# Fitting a minibinder to a serine aminopeptidase S33 domain

How does a small protein grip a site made largely of loops? On this target, a serine aminopeptidase S33 domain-containing protein, greasy side chains lie among charged groups and exposed backbone. A binder has to cover the nonpolar patches without leaving buried polar atoms short of hydrogen-bond partners.

Target sequence: MEEQENLLTETEIHYWGKTPEEEYYKQQGIRGSHSLYTSPRGLCLFTRSWLPISAAPPRGVICMVHGYGNDISWTFQSTAIFLAQKGFACYAIDIEAHGRSQGLKAYVPNVDLVIQDCVSFFNFIKQDPEFHGLPSFLYGESMGGAICLLIHLSNPRGFDGAILVAPMCKISENMKPRWPIPEILSFVAKFFPTLPIVPTADVLSKSIKVEEKKKIGLMNPMRYSGKPRLGTVVELVRVTDYLSKRLSDISIPFIVLHGSADVVTDPNVSRALYEEAKSKDKTIKIYDGMMHSLLFGETDENIEIVRGDILSWLNDRCQGN

Starting binder, 63 residues: MKFRAEVDGKTFYSEEDYYKYIQENYGDDAKLGVDYTNPATRKAAKFLRKLFKENGLIFIIIL

In silico complex, binder last:
Amino acid sequence: MEEQENLLTETEIHYWGKTPEEEYYKQQGIRGSHSLYTSPRGLCLFTRSWLPISAAPPRGVICMVHGYGNDISWTFQSTAIFLAQKGFACYAIDIEAHGRSQGLKAYVPNVDLVIQDCVSFFNFIKQDPEFHGLPSFLYGESMGGAICLLIHLSNPRGFDGAILVAPMCKISENMKPRWPIPEILSFVAKFFPTLPIVPTADVLSKSIKVEEKKKIGLMNPMRYSGKPRLGTVVELVRVTDYLSKRLSDISIPFIVLHGSADVVTDPNVSRALYEEAKSKDKTIKIYDGMMHSLLFGETDENIEIVRGDILSWLNDRCQGN
Amino acid sequence: MKFRAEVDGKTFYSEEDYYKYIQENYGDDAKLGVDYTNPATRKAAKFLRKLFKENGLIFIIIL
Repeated sequence: MEEQENLLTETEIHYWGKTPEEEYYKQQGIRGSHSLYTSPRGLCLFTRSWLPISAAPPRGVICMVHGYGNDISWTFQSTAIFLAQKGFACYAIDIEAHGRSQGLKAYVPNVDLVIQDCVSFFNFIKQDPEFHGLPSFLYGESMGGAICLLIHLSNPRGFDGAILVAPMCKISENMKPRWPIPEILSFVAKFFPTLPIVPTADVLSKSIKVEEKKKIGLMNPMRYSGKPRLGTVVELVRVTDYLSKRLSDISIPFIVLHGSADVVTDPNVSRALYEEAKSKDKTIKIYDGMMHSLLFGETDENIEIVRGDILSWLNDRCQGN
Repeated sequence: MKFRAEVDGKTFYSEEDYYKYIQENYGDDAKLGVDYTNPATRKAAKFLRKLFKENGLIFIIIL
């Protein structure tokens, strides 16, 4: 009820300012839209699309997944707008408990169910006759990168490629709690999974290089500002550990992009992904001195470099479109 | 419409007083959907806070 009223009646503030969303999309030369999608398990999930304005068919379809504590309506969409300006049809979903989607804020007890939600939505999109014969790509940032890789492992031939931005595909050794702490946390989480009690560093501050952009990040009305919930942390550790043991099973064509100064996700996890994946078509970009937020929090010059590499990678795989 | 919560032998007739008490005595934000009127929840919160402090644990949850 309250979530539906907020979507219908509020005057929204956006990361670009107070320009109404529809007017801003027109100024950017794209067609933006949003909708609600009911997942197979019955969750009401908020989705967005960003389409080229040209009558020509899109160059491909990009299915996008955001990271923990984020959403598709704040700065995440700046990349989707860019790709739509370059001729790609972009679709994204607020995952369970994030943004405008159903759930207890930032509570993700079972990532396997989130994967089912994403797969269901992305397959629904790809079945549109307008997209028949077009290449399809996964795009994921941080936790969303992990989700994209797990989507691929569940259906290895489902997508033509993946764009992985600072993906959470392994926990580095210096961040792992030592035995028996994980077992104690897992046991307590069975009884008190929603407790927002896990201490964490200031991830926003550590992710964003440009000070003015940190202020924009803090203004996100959907931002989860509480401590991580016990059950979510236990589940993210489980999923990341699982994924780290499955890197050699990854066969999708991919580009992985990571900043060398990233202290949120260790860039060595992207190196491990690149080295261990069996994909015949794999590309890694490690950007000297760049931080976690490659596509928003970096300087505009650096963002153009990262965007250029993503677009070049896509161009090479969308020839003839 | 009348708020009422009982914790640690105290009764709170105001959400503000209840949230302040929980913040001050349990270090947690009751607005995030956790029922601190349950004594098992309070005991678990105290145990976990001690565990994290004694082991110097800080998690980085990736965006």

All structures and binding effects here are computational predictions, with no experimental measurements behind them. Each variant is compared with its parent, the best design up to that point, and only a variant that ranks better is carried forward. Replacements are always in the binder.

## The binder's tail and central loop

What does Q23L/A30P/I62A do? Q23, in the first helix, and A30, in the central loop, have no lasting contact with the target. I62, in the C-terminal tail, grazes target Y68 and M168.

Prediction: Affinity is higher, and this variant becomes the parent. A62 lies against target H292 and hydrogen bonds through its backbone to target S142, while L23 and P30 make no consistent contact. A smaller side chain may let the tail settle closer, though no replacement can be credited alone.

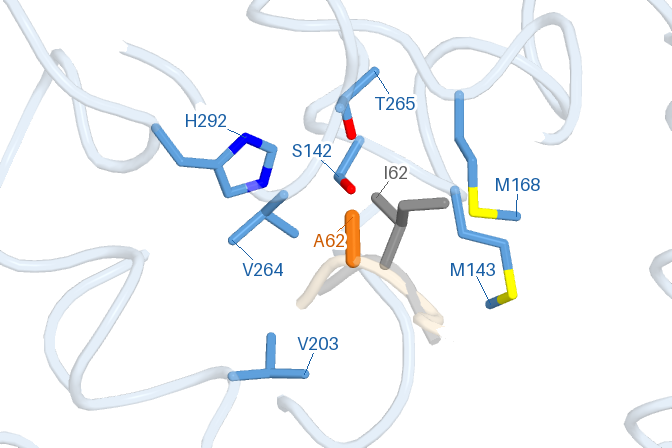
I62A near target S142 and H292, with the old side chain gray, the new one orange and target residues blue. Throughout, dashed lines are the polar contacts of just the one model drawn; the text follows the consensus of the predictions, so the two can differ.

How does L32A/A44V/A62K compare? L32 touches target P196 and Y224, and its backbone bonds to target R229. A44, in the second helix, meets target F192, and A62 sits by target S142 and H292.

Prediction: This variant ranks far worse. A32 keeps only the backbone bond, V44 adds target L195, and K62 loses both of alanine's contacts. A long, charged lysine may fit poorly there, but the other replacements could share the blame.

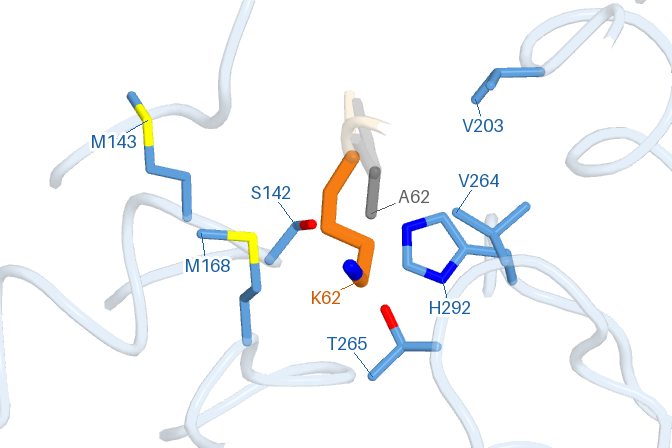
A62K among target S142, M168, V264 and H292.

## The first helix

What happens with Y19F? Y19, in the first helix, has no persistent partner on the target.

Prediction: Affinity increases, and F19 is carried forward. Its ring rests against target F46 and R100. Binder F3 also reaches target L36, and binder V7 reaches target C44 and Q102. Removing the hydroxyl probably makes the ring easier to bury, helping this side of the binder settle onto the target.

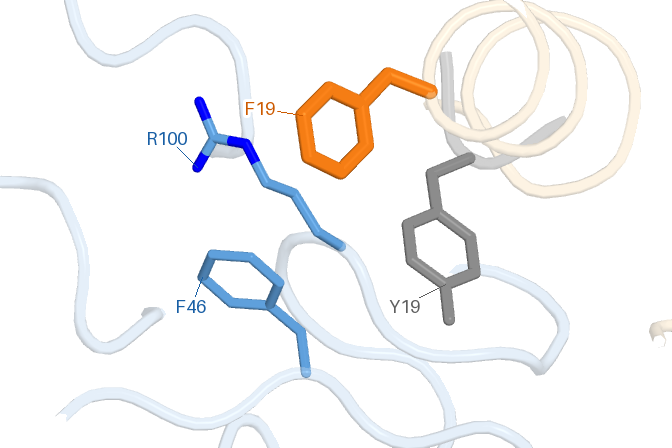
Y19F beside target F46 and R100, with the old binder overlaid on the new pose.

## The central loop

How does D28N/D29R/V34A fare? D28 lies against target Y224 and S225, hydrogen bonding to the serine's side chain and backbone. D29 skims target R229, and V34 touches target T194 and L195.

Prediction: The variant ranks worse. N28 keeps the hydrogen bonds but fits less closely, R29 still skims target R229, and A34 shifts to target P196. Removing two negative charges and adding a positive one near an arginine could be costly, as could trimming the valine.

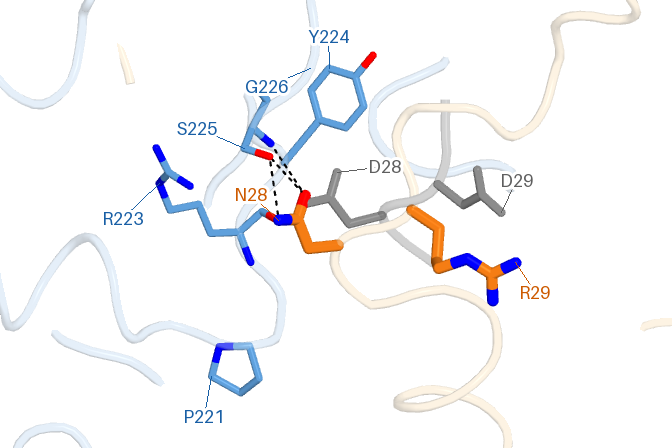
D28N/D29R beside target R223, Y224, S225 and G226.

What about L32K? In the current parent, L32's only steady contact is its backbone hydrogen bond to target R229.

Prediction: Affinity is higher, so K32 joins the parent. It keeps that bond and lies against target L104. Nearby, binder D29 gains a backbone bond to target R229, and binder P30 meets target Y224 and G226. Lysine's slender chain may supply nonpolar contact while leaving its charge in water.

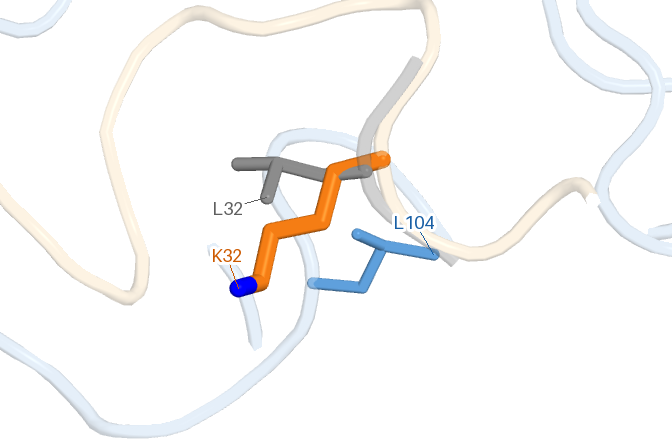
L32K next to target L104.

What follows from P30L/K32I/Y36F? P30 now nestles against target P196, Y224 and G226, with a backbone bond to R229. K32 contacts target L104 and R229, while Y36 brushes target L195 and P196.

Prediction: Affinity decreases sharply. L30 has no stable contact, and I32 only grazes its partners, although F36 rests on target L195. Losing proline's rigidity and adding a branched residue may distort the loop, but their effects cannot be separated.

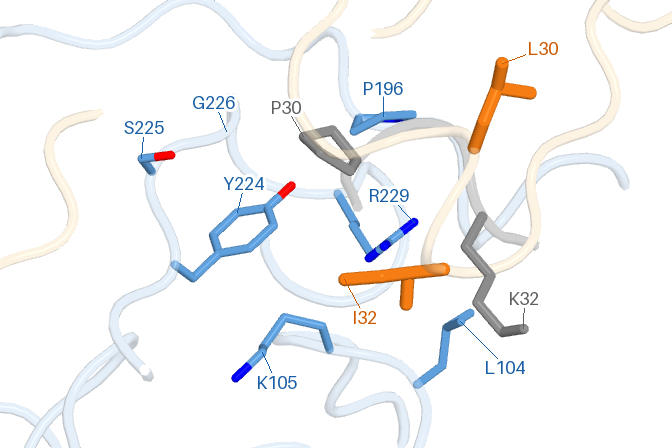
P30L/K32I near target L104, P196, Y224, G226 and R229.

## The tail and second helix

Does I61L make a difference? I61, in the tail, sits against target Y68, P228 and L236.

Prediction: Affinity is essentially unchanged, and I61 stays. Leucine touches the same residues, suggesting that this nonpolar patch accepts either shape. Binder L63 loses its backbone bond to target S142 without an evident net cost.

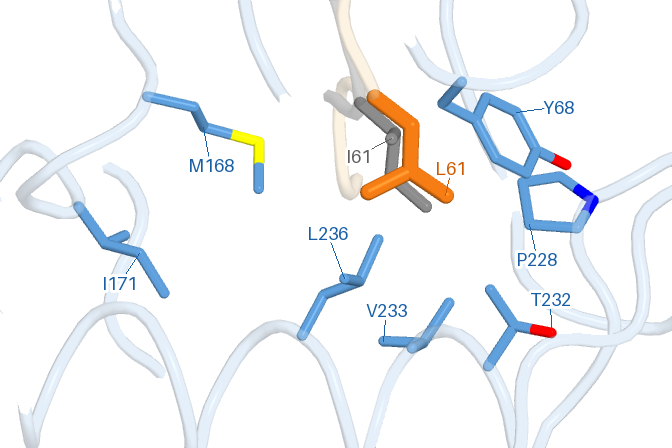
I61L among target Y68, P228 and L236.

What is the effect of I58V? I58 touches target P199 and T200, and its backbone hydrogen bonds to target N174.

Prediction: The two designs rank about the same. Of those contacts, V58 retains only target T200, so the others seem dispensable in this setting. The parent keeps isoleucine.

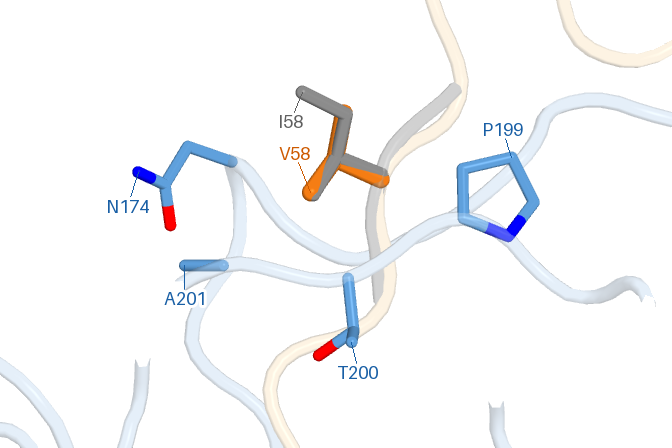
I58V beside target N174, P199 and T200.

Where does R49Y lead? R49, in the second helix, makes only glancing contact with target I197.

Prediction: Affinity is much lower. Y49 presses against target I197, P199 and K227, but binder A40 loses target F192, binder F47 loses target I184, and binder D29 loses its bond to target R229. The ring may gain its own contacts by displacing the helix.

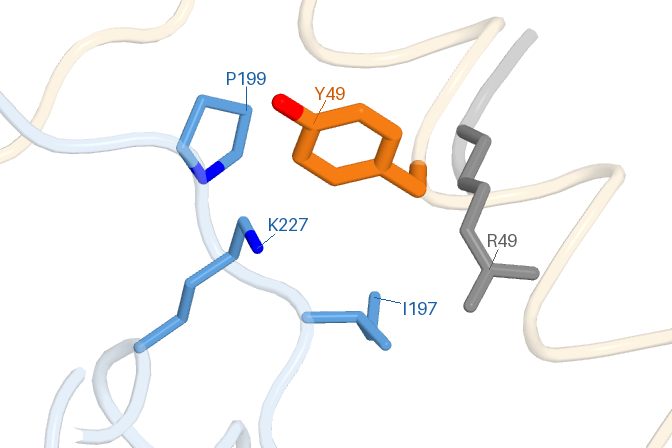
R49Y near target I197, P199 and K227.

## Contacts on the first helix and both loops

How does Y18H rank? Y18, in the first helix, covers target L36 and C44 and hydrogen bonds to the backbone of target R100.

Prediction: It ranks roughly level with the parent and is not adopted. H18 keeps only target L36, while binder F19 trades target F46 for M222. The contacts do not explain why these losses cost so little.

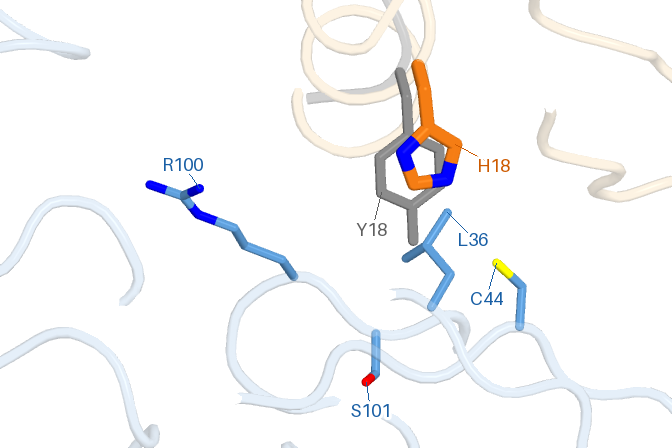
Y18H near target L36, C44 and R100.

What comes of D28S/F59M/L63F? D28 engages target Y224 and S225. In the tail, F59 touches target E173, V198, V233 and V237. L63 touches target Y68, V203 and L204, with backbone bonds to S142 and H292.

Prediction: Affinity decreases. S28 bonds to the backbone of target R223 instead, M59 loses target E173 and V237, and F63 loses target L204. The tail's backbone bonds survive at both positions, which points to poorer side-chain fit or the altered central loop.

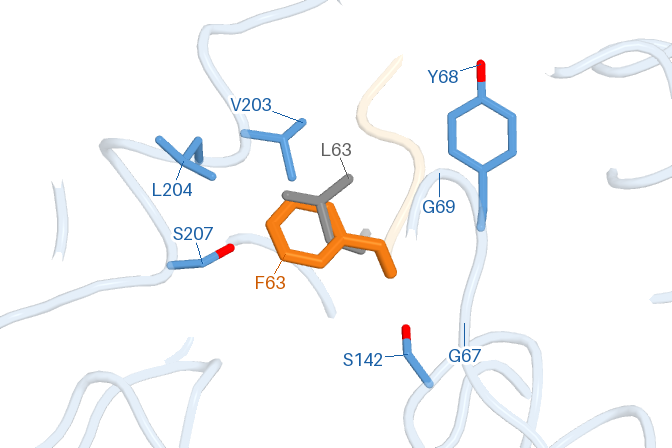
L63F among target Y68, S142, V203 and L204.

What does K32Y do? K32 lies along target L104, with its backbone bonded to target R229.

Prediction: The ranking is far worse. Y32 keeps the bond but loses target L104. Binder D29 loses its own bond to target R229, and binder P30 loses target G226. A broad, rigid ring seems unable to support the loop arrangement that lysine allows.

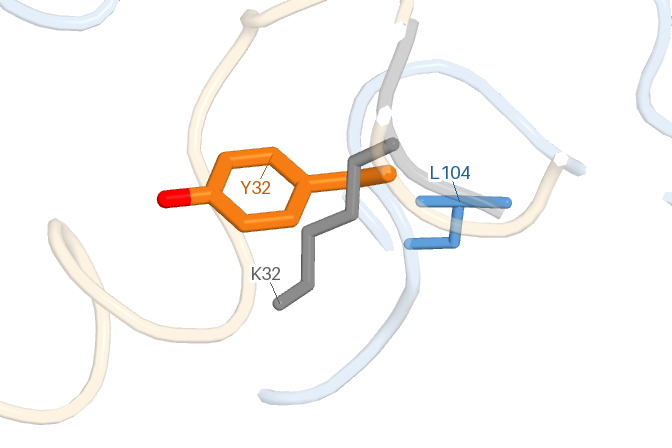
K32Y next to target L104.

How does G27Q/L57W/F59I compare? G27, at the start of the central loop, grazes target K105. L57 touches target P177 and I181, and F59 reaches target E173, V198, V233 and V237.

Prediction: Affinity is far lower. Q27 still only grazes target K105, W57 swaps target I181 for L185, and I59 loses target E173 and V237. Like methionine, isoleucine covers less than the ring does, though tryptophan's bulk or the loss of glycine may also contribute.

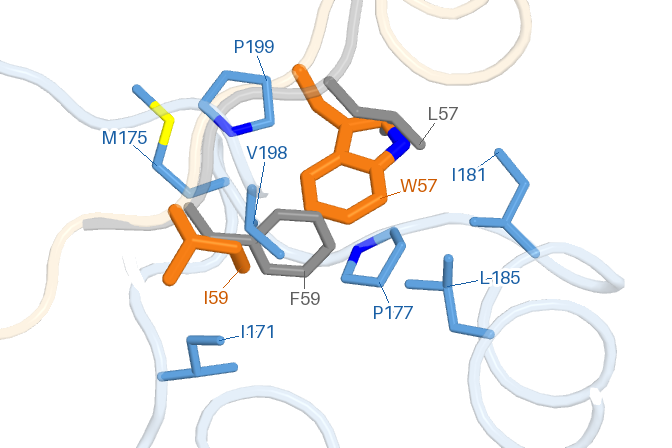
L57W/F59I near target P177, I181, L185 and V198.

And L57V? L57 rests on target P177 and I181, just beyond the binder's second helix.

Prediction: Affinity holds about steady, and the parent is retained. V57 only brushes target I181 and P199, while binder Y36 and R49 settle against target L195 and I197, respectively. Either these gains compensate or leucine contributes little here.

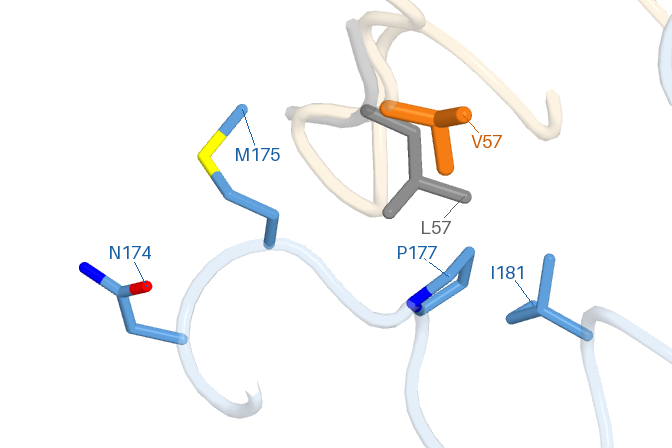
L57V beside target P177 and I181.

## The edges of the interface

Does E16R matter? E16, in the first helix, has no regular contact with the target.

Prediction: The ranking hardly moves, and E16 stays. R16 just reaches target L7. The position probably remains mostly in water, where either charge is acceptable.

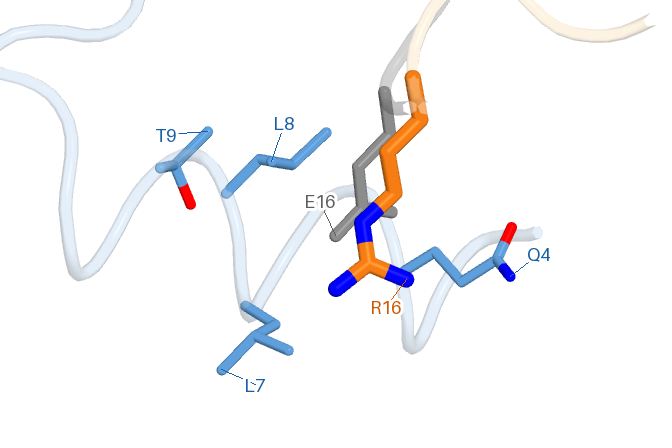
E16R near target Q4, L7 and L8.

What happens with G27N? G27 makes light contact with target K105.

Prediction: This variant ranks worse. N27 touches target K105 just as lightly, but binder D28 fits less closely against target S225, and binder P30 loses target Y224 and G226. Glycine may permit a backbone shape that positions the residues after it.

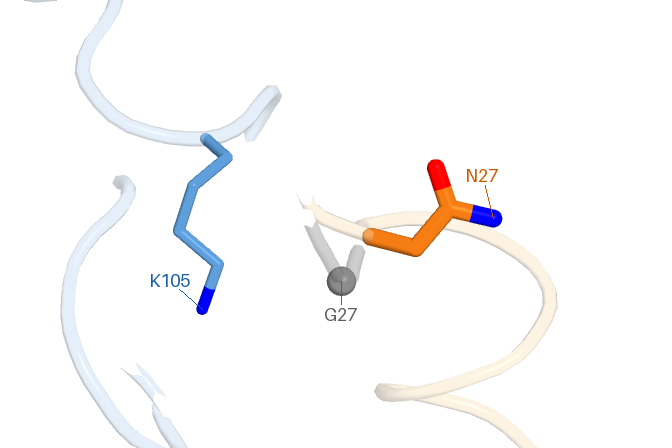
G27N beside target K105.

How does A45E fare? A45, in the second helix, touches target L195.

Prediction: There is no appreciable change in affinity, so A45 remains. E45 meets target I197 instead. Binder R49 also reaches that residue, but comes near the like charge of target K227, so gains and costs may cancel.

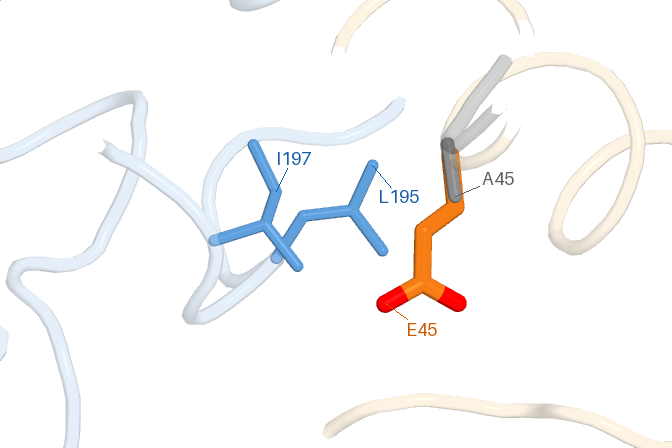
A45E near target L195 and I197.

## The whole interface

The best design carries Y19F/Q23L/A30P/L32K/I62A. It ranks far better than the start, and its interface is modelled with confidence.

Final binder sequence: MKFRAEVDGKTFYSEEDYFKYILENYGDDPKKGVDYTNPATRKAAKFLRKLFKENGLIFIIAL

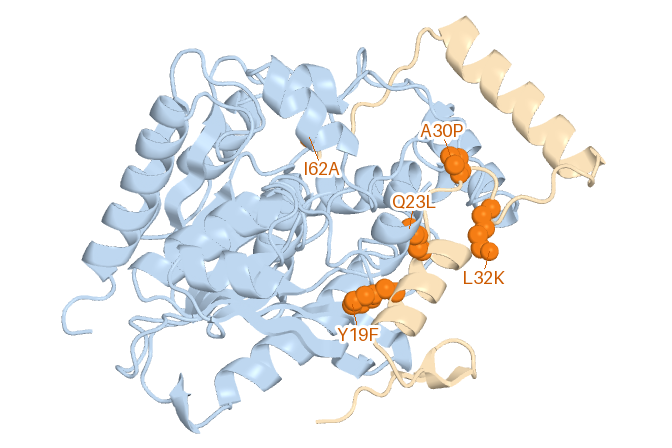
The final complex, with the target pale blue, the binder pale orange and side chains that differ from the start shown as orange spheres.

What does this target want? The predictions favor nonpolar coverage joined by loops that place their backbone well. On the first helix, they favor phenylalanine at binder position 19, against target F46 and R100. On the second, binder A44, F47, L48 and F52 cover a greasy stretch that includes target I184, L185, V188, F192 and I197, although none is tested alone.

In the central loop, the predictions favor glycine at binder position 27 and flexible lysine at 32, beside target L104. Between them, binder D28 bonds to target S225, and binder P30 fits against target Y224 and G226. In the tail, they favor aromatic F59, isoleucine or leucine at 61, small A62 near target S142 and H292, and aliphatic L63. The preferences at 28, 30, 59, 62 and 63 are less certain because they come from combined replacements.

Binder positions 16, 18, 45, 57 and 58 each tolerate a replacement with little predicted change. The clearest things to avoid are tyrosine at 32 or 49 and asparagine at 27. Each comes with lost contacts elsewhere, so a side chain is best judged by its effect on the whole interface.